# Substitutions in an antibody Fv modelled against immunity protein 10

The target is immunity protein 10 of a polymorphic toxin system from Pseudomonadota.

Target sequence: MMTYDLYGVECLNLVSAKAQIEALAGILFEERDSTYHGGVYYLYGDNSSEHFVLKNNIDPYDGEPVEQEFSDYPVLLYVNATGRSLELMEILKRKAGFSLLRHEVF

Starting Fv, with heavy (HC) and light (LC) chains each numbered sequentially: VH: QVQLQQSGAELVRPGTSVKMSCKAAGYTTNAFYMGWIKQRPGHGLEWIGDILPKKGKTNYNEKFKVKATLTADTSSVTAYMQLSSLTSEDSAIYYCTRQFEKILPYWGQGTLVTVSA VL: DIVMTQSPSSLAMSVGQKVTLSCKSSQSLDDDDFFGNGLAWYQQKPGQSPKMLVYFVSRRASGVPDRFIGSGSGTDFTLTISSVQAEDLADYFCQQGGYGKFTFGAGTKLELK

Folding the sequences together gives this model.
Amino acid sequence: MMTYDLYGVECLNLVSAKAQIEALAGILFEERDSTYHGGVYYLYGDNSSEHFVLKNNIDPYDGEPVEQEFSDYPVLLYVNATGRSLELMEILKRKAGFSLLRHEVF
Amino acid sequence: QVQLQQSGAELVRPGTSVKMSCKAAGYTTNAFYMGWIKQRPGHGLEWIGDILPKKGKTNYNEKFKVKATLTADTSSVTAYMQLSSLTSEDSAIYYCTRQFEKILPYWGQGTLVTVSA
Amino acid sequence: DIVMTQSPSSLAMSVGQKVTLSCKSSQSLDDDDFFGNGLAWYQQKPGQSPKMLVYFVSRRASGVPDRFIGSGSGTDFTLTISSVQAEDLADYFCQQGGYGKFTFGAGTKLELK
Repeated sequence: MMTYDLYGVECLNLVSAKAQIEALAGILFEERDSTYHGGVYYLYGDNSSEHFVLKNNIDPYDGEPVEQEFSDYPVLLYVNATGRSLELMEILKRKAGFSLLRHEVF
Repeated sequence: QVQLQQSGAELVRPGTSVKMSCKAAGYTTNAFYMGWIKQRPGHGLEWIGDILPKKGKTNYNEKFKVKATLTADTSSVTAYMQLSSLTSEDSAIYYCTRQFEKILPYWGQGTLVTVSA
Repeated sequence: DIVMTQSPSSLAMSVGQKVTLSCKSSQSLDDDDFFGNGLAWYQQKPGQSPKMLVYFVSRRASGVPDRFIGSGSGTDFTLTISSVQAEDLADYFCQQGGYGKFTFGAGTKLELK
């Protein structure tokens, strides 16, 4: 059973959010740069395992929000294929003040 | 757990319209796309379109753009599909789905529509 | 407008046999998506709605037995049932969800000998 969580970040820019997540979740992001993902973004892990994606909420094709239903959030954190969703919710919601926007369990 | 409950079977005459519903339960938000799928007996699955109930945004398969009209009630998290100018070709089971990215993880039980003279 | 071609169209098997279902797309499904490509497999038993078995090519949905194994890339995808059970008698459909549209293969009917 894998969980896919989406968090919104309002009060931090991308670099500040990166640093906070690394400290709290004990992970190390790798910096990437892609026009498909709105420029610079941060990746931990890969599609075969738990992976975090921290990026701007910008579709590079048309400049619109990638998550149109959550257009009020300029920075998004995807926590994908995780088995530790509840632990991460505590860390990210309570300590970091991120908004949980979507919680999907498959 | 997400559950999708569809309205009951319809027996209707050619040339009429029918409107069916799909109610989502177990959600705390209406910020997701609800899709619709047609299945004729012994045939495959065809995606008709979807709707984002929170904003009313719709996307249609061009094949169904005239036949189907998708609407939603944001307060009750209910999606609707109306089929117009019914013919025997519209006799099918119609499923609603809750979409996630590029996959269809949740399906309703289906609504059987029978168009009979 | 991605066409999904499934083979075989039907298959009769004995319990315990290995089954491999093929799904081919008219163009590559590989992309830069953080979720993986949207290739999924669905099981539909008689009188029931489809149930997602495998998503993002190779991830099993909750409650799906380990005998269901999805794999593939590009245009060629497979669903393998390592040891068929009686409850696996169903229609199986592959699906892609790229470019804001969903298309399905025509299905494979799996029957018990």

All structures and outcomes here are computed predictions, and none comes from an assay.

## 1. HC F100Q/P105K, LC D33E

HC F100Q/P105K with LC D33E gives a large predicted loss against the starting design, which remains the parent. In the parent, HC F100 packs against target Y4, R102, E104 and F106, HC P105 touches F106, and LC D33 makes a backbone hydrogen bond to target N47. The variant has no reliable pose. Polar side chains may suit this partly aromatic patch poorly, but the three effects cannot be separated.

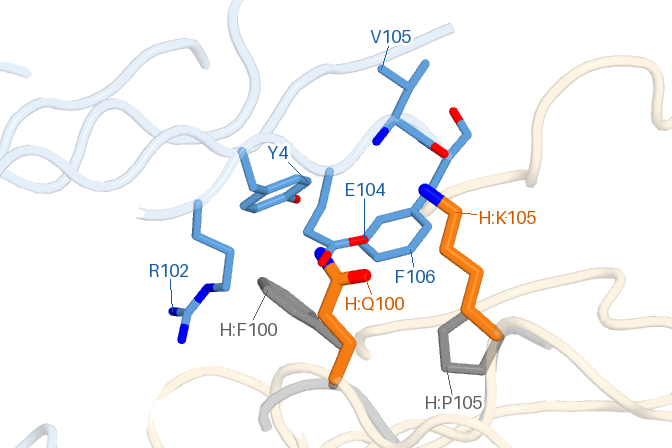
HC F100Q/P105K overlaid on the parent's pose near target Y4, R102, E104 and F106, with old side chains gray, new ones orange and target residues blue. These views use one predicted model apiece and draw its polar contacts as dashes; the text follows the consensus of the predictions, so the two can differ.

## 2. HC L52F, LC F35K/F56L

With HC L52F and LC F35K/F56L, predicted affinity falls sharply. HC L52 only grazes target E69, whereas LC F35 lies against target Y4, Y78 and N80, and LC F56 also meets Y4. The variant cannot be placed confidently. Removing two rings from around Y4, one in exchange for a charge, is a plausible cause.

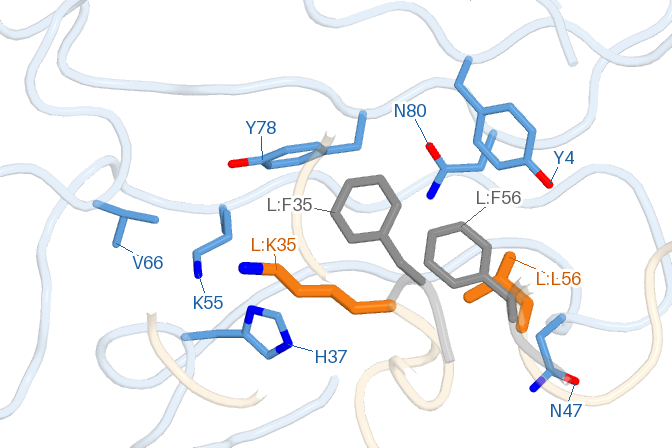
LC F35K/F56L near target Y4, Y78 and N80.

## 3. HC Q99R, LC F34L

HC Q99R with LC F34L leaves predicted affinity about level, and the parent is kept. HC position 99 has no lasting target contact in either form. LC L34 retains packing with target H37 and V53 and the backbone hydrogen bond to H51. It gives up Y41 and K55 but adds a backbone bond to N80, while LC D32 gains a bond to H37, so the changes may offset each other.

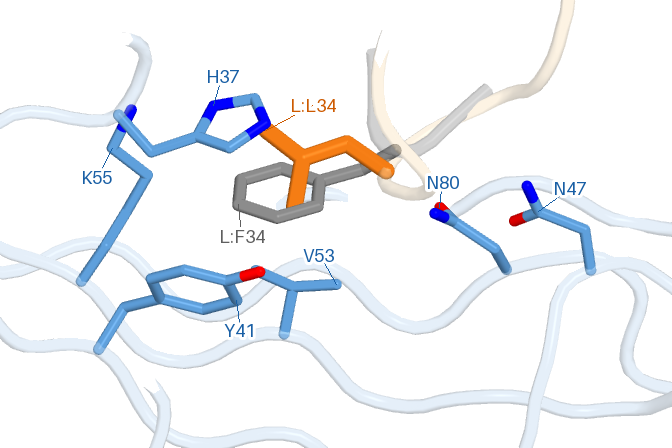
LC F34L among target H37, Y41, V53, K55 and N80.

## 4. HC F100L

HC F100L alone is predicted to weaken binding greatly, and no dependable pose emerges. Leucine is still hydrophobic, so the patch formed by target Y4, R102, E104 and F106 appears to need more than hydrophobicity, probably the broad, flat face of a ring.

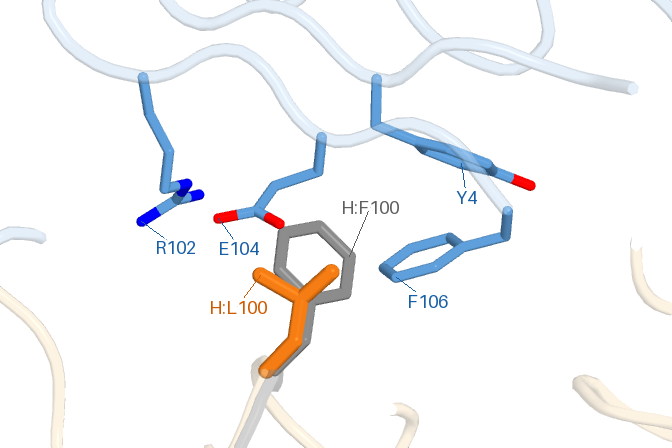
HC F100L overlaid on the parent's pose beside target Y4, R102, E104 and F106.

## 5. LC D32H

LC D32H makes no appreciable difference to predicted affinity and is not adopted. The aspartate's backbone hydrogen bond to target H37 gives way to a glancing contact, suggesting that this bond contributes little in the current parent.

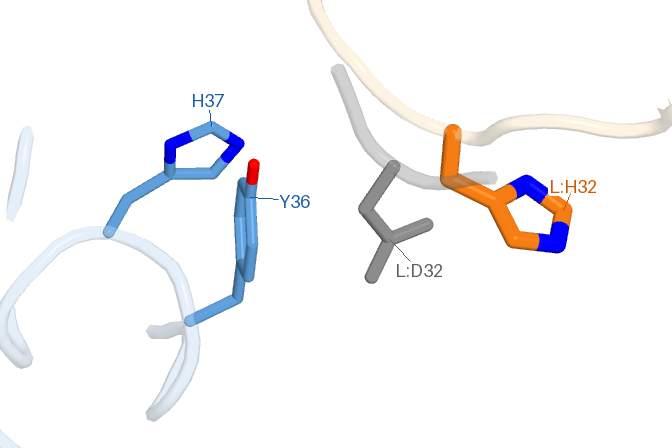
LC D32H beside target Y36 and H37.

## 6. LC F34Y/F56R

LC F34Y/F56R produces a large predicted loss, with no trustworthy pose. Tyrosine adds a hydroxyl to a ring that packs against target H37, Y41, V53 and K55, and arginine replaces a ring touching target Y4. Either increase in polarity could be responsible.

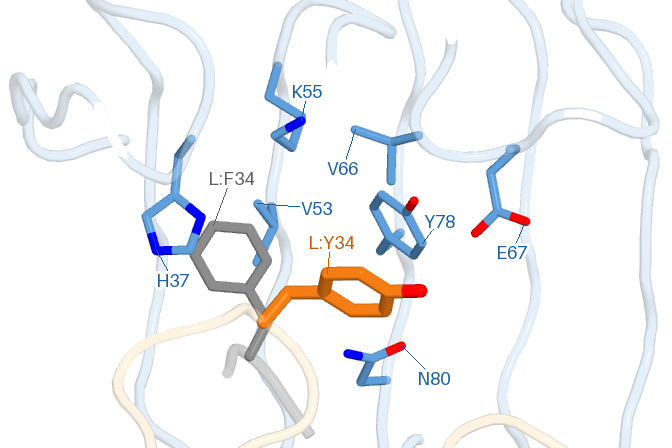
LC F34Y overlaid on the parent's pose near target H37, V53 and K55.

## 7. LC F34P/F35A

Under LC F34P/F35A, predicted affinity falls. LC P34 packs against target H37, L43 and V53, but the backbone bond to H51 disappears, consistent with proline's lack of an amide hydrogen. LC A35 is too short to reproduce the packing on target Y4, Y78 and N80. LC D33 also loses its bond to target N47.

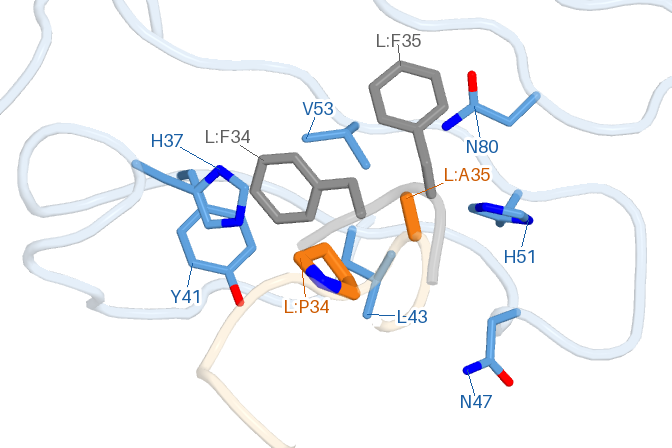
LC F34P/F35A near target H37, L43, H51, V53 and N80.

## 8. HC R98M, LC D32L

HC R98M with LC D32L is predicted to weaken binding severely, and the pose becomes uncertain. Methionine cannot form the salt bridge between HC R98 and target E104. Because design 5 tolerates losing the bond from LC D32 to target H37, the bridge is the likelier cause, although leucine may add its own cost.

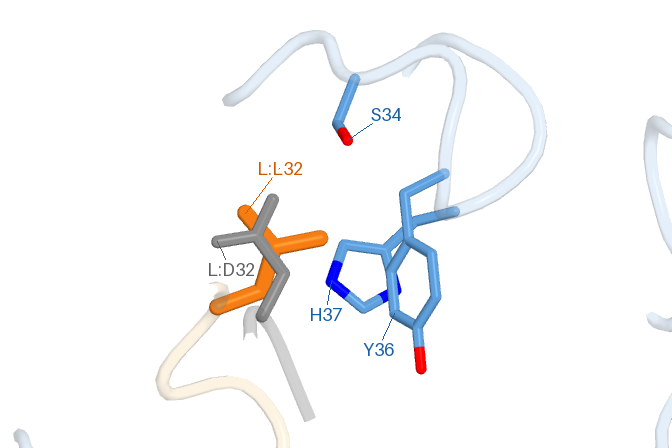
LC D32L beside target S34, Y36 and H37.

## 9. LC F34L

LC F34L on its own leaves predicted affinity essentially unchanged, so the starting design is still the parent. Leucine keeps target H37, Y41 and V53 and the backbone bond to H51, trading K55 packing for a backbone bond to N80. This site evidently accepts an aliphatic side chain.

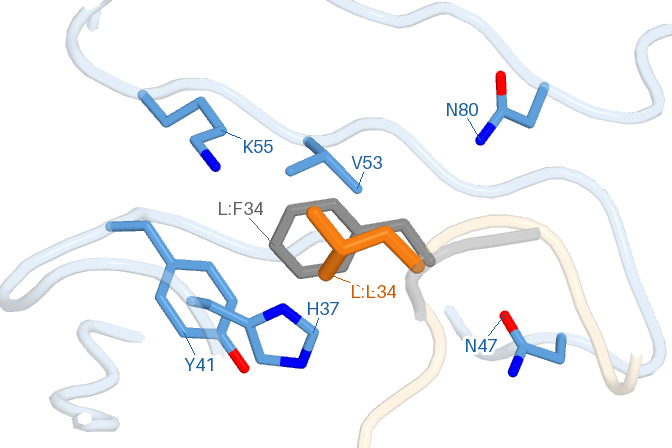
LC F34L with target H37, Y41, V53, K55 and N80.

## 10. HC L52H, LC G36R

HC L52H with LC G36R brings a predicted loss. HC H52, like leucine, only brushes target E69. LC R36 reaches target Y36, where glycine lay close to N47, and HC K55 and LC F35 gain packing. However, HC F100 loses target R102 and LC D33 loses its bond to N47. Replacing a flexible glycine may shift the fit unfavorably.

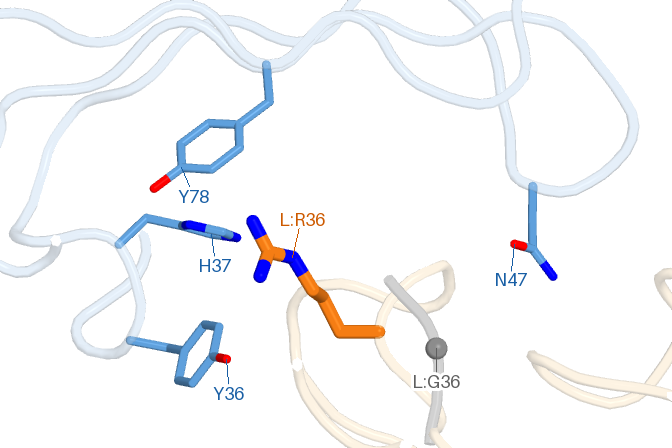
LC G36R near target Y36, H37 and N47.

## 11. HC P53V/E101P

HC P53V/E101P yields a predicted gain and becomes the parent. HC position 53 makes no persistent target contact before or after. HC E101 forms a salt bridge with target R102 but sits near the like-charged E67; proline packs against R102 without that repulsion. HC K55 gains a hydrogen bond to target S71, and HC I103 now touches F106. Charge relief or a stiffer CDR-H3 could help, though neither substitution is tested alone.

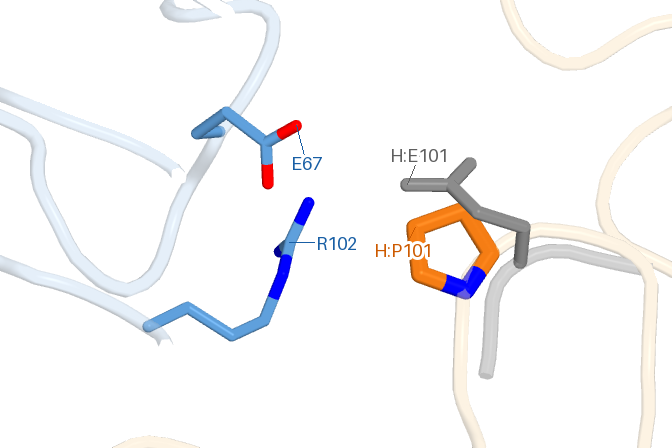
HC E101P beside target E67 and R102.

## 12. LC F34L

In the new parent, LC F34L is predicted to strengthen binding and is carried forward. Leucine preserves the backbone bonds to target H51 and N80 and the packing on V53, exchanging H37 and K55 for Y78. LC D33 gains a salt bridge with target R32 and a hydrogen bond to Y41, while the backbone bond of LC D32 moves from target H37 to N47. The smaller side chain may let CDR-L1 settle differently. Given design 9, the benefit appears to depend on the HC substitutions.

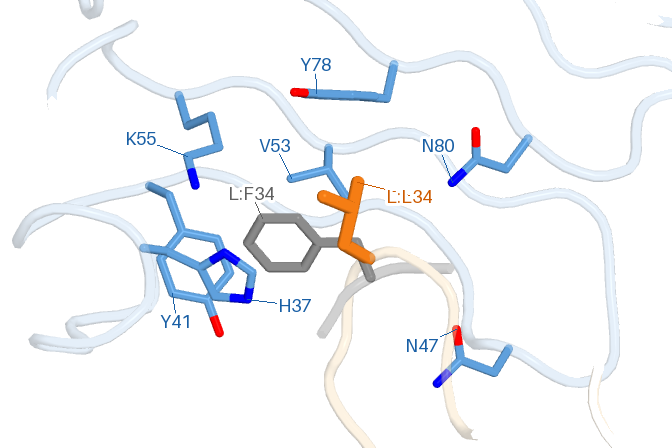
LC F34L near target H37, Y41, V53, Y78 and N80.

## 13. LC D32H/V57A/G98L

With LC D32H/V57A/G98L, predicted affinity rises, and this design becomes the parent. LC H32 packs against target Y36 and makes its backbone bond to H37 instead of N47. LC L98 also reaches Y36, which glycine did not, while LC position 57 stays out of steady contact. LC D31, LC Y99 and HC K102 join them around Y36. Enclosing this ring plausibly outweighs the lost contacts of LC G36 with target N47 and LC M52 with target F106, but no single substitution can be credited.

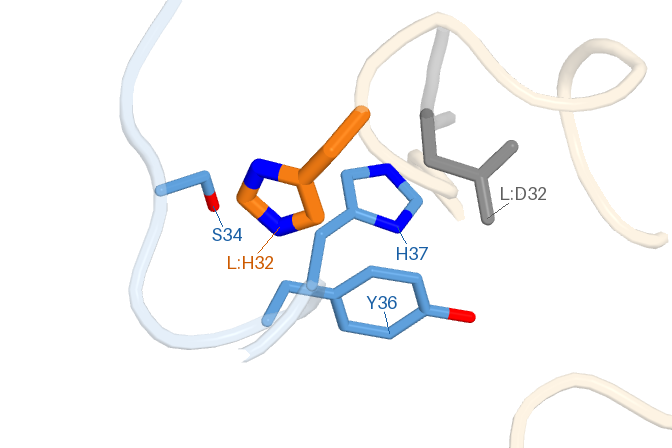
LC D32H next to target S34, Y36 and H37.

## 14. HC T29S, LC L34P/F35A

HC T29S with LC L34P/F35A causes a large predicted loss. HC position 29 has no stable target contact either way. LC P34 lacks the backbone bonds to target H51 and N80, and LC A35 gives up the packing on Y4, Y78 and N80. The salt bridge from LC D33 to target R32 also goes. Together with design 7, this implicates the LC pair.

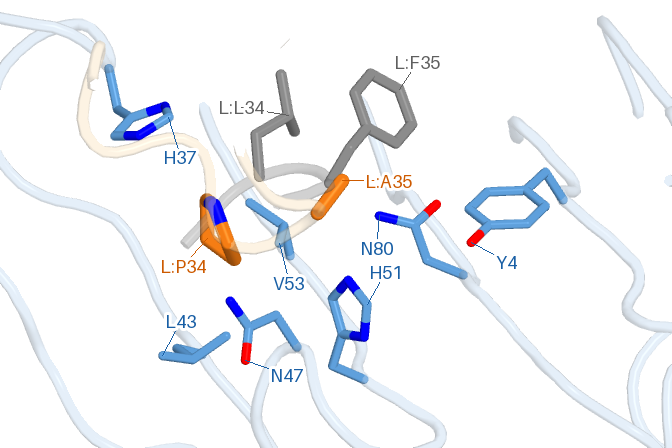
LC L34P/F35A near target Y4, L43, H51, V53 and N80.

## 15. HC P101Y, LC H32D/L34F

Predicted affinity under HC P101Y and LC H32D/L34F falls steeply. HC Y101 hydrogen-bonds to target E67 and R102, LC D32 keeps the Y36 and H37 contacts, and LC F34 trades Y78 for Y41 and K55. These local contacts do not explain the drop. Nearby, HC K102 loses its bond to target Y36 and HC I103 leaves F106, hinting that proline helps shape CDR-H3. Undoing design 12 may also contribute.

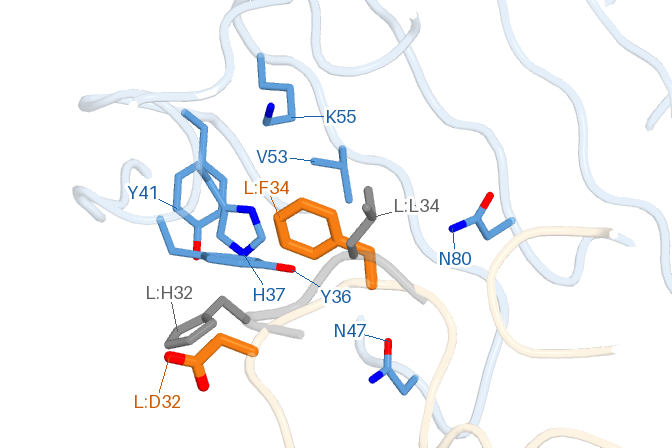
LC H32D/L34F near target Y36, H37, Y41, V53 and K55.

## 16. HC Y33E, LC Y55N/Y99F

HC Y33E with LC Y55N/Y99F is predicted to weaken binding. LC N55 touches target F106 but no longer Y4, and HC Y106 loses its packing on F106. LC F99 still meets target Y36. HC E33 loses tyrosine's marginal contact with target Q68 and E69, and its charge may suit that acidic loop poorly. New hydrogen bonds from HC K55 and K57 to the loop apparently do not compensate.

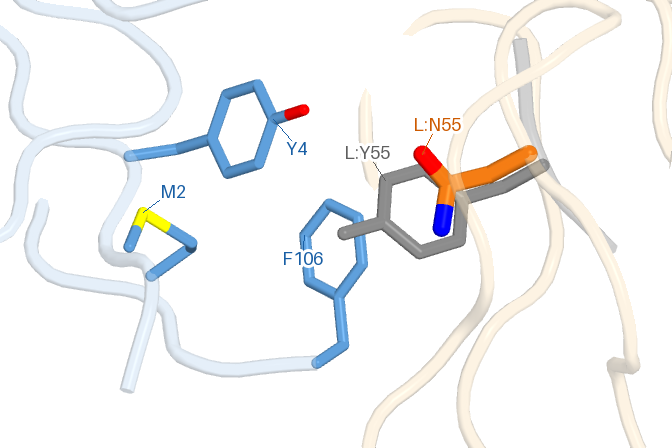
LC Y55N beside target M2, Y4 and F106.

## 17. HC R98Q/F100M

HC R98Q/F100M gives a large predicted loss. HC Q98 reduces the salt bridge with target E104 to a neutral hydrogen bond, and HC M100 keeps Y4, E104 and F106 but misses R102. Several HC contacts with target Q68 and E69 also vanish. This agrees with designs 4 and 8 in suggesting that the ring and the charge are hard to replace.

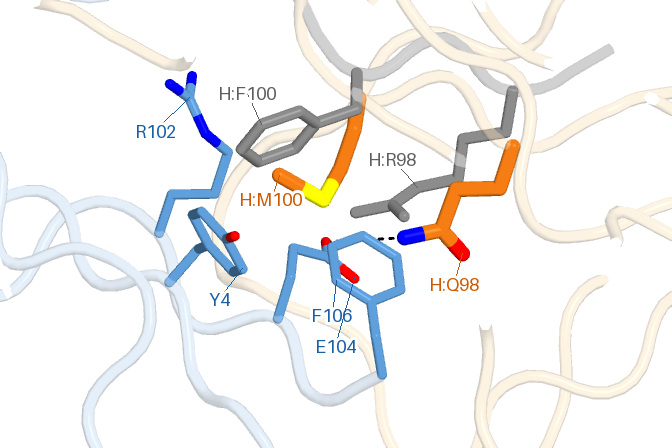
HC R98Q/F100M near target Y4, R102, E104 and F106.

## Final design and target preferences

The best design overall is design 13, which carries HC P53V/E101P and LC D32H/F34L/V57A/G98L. It has a confident modelled interface and a large predicted gain over the start.

Final sequence: VH: QVQLQQSGAELVRPGTSVKMSCKAAGYTTNAFYMGWIKQRPGHGLEWIGDILVKKGKTNYNEKFKVKATLTADTSSVTAYMQLSSLTSEDSAIYYCTRQFPKILPYWGQGTLVTVSA VL: DIVMTQSPSSLAMSVGQKVTLSCKSSQSLDDHDLFGNGLAWYQQKPGQSPKMLVYFASRRASGVPDRFIGSGSGTDFTLTISSVQAEDLADYFCQQGLYGKFTFGAGTKLELK

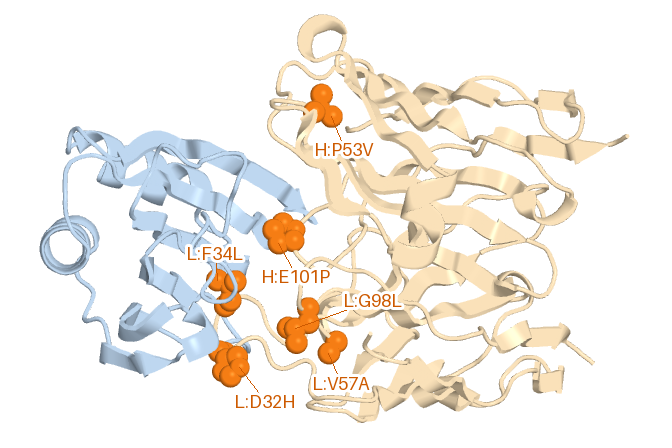
The whole final complex, with the target pale blue, the binder pale orange and side chains that differ from the start as orange spheres.

The predictions favor aromatic packing on the target strands bearing Y4, Y78 and F106. The clearest case is phenylalanine at HC 100; support for rings at LC 35, 55 and 56 comes only from combined substitutions. They also favor arginine at HC 98 opposite target E104, and proline at HC 101, alongside HC V53, near target E67 and R102.

In CDR-L1, leucine at LC 34 is preferred once those HC substitutions are present, with its backbone bonded to target H51 and N80 and LC D33 paired with target R32. Target Y36 appears to reward enclosure by side chains such as LC H32 and L98.

The predictions disfavor replacing the rings around target Y4 with smaller or polar residues, neutralizing HC 98, and combining proline at LC 34 with alanine at LC 35. Added hydrogen bonds elsewhere do not reliably offset the loss of established packing.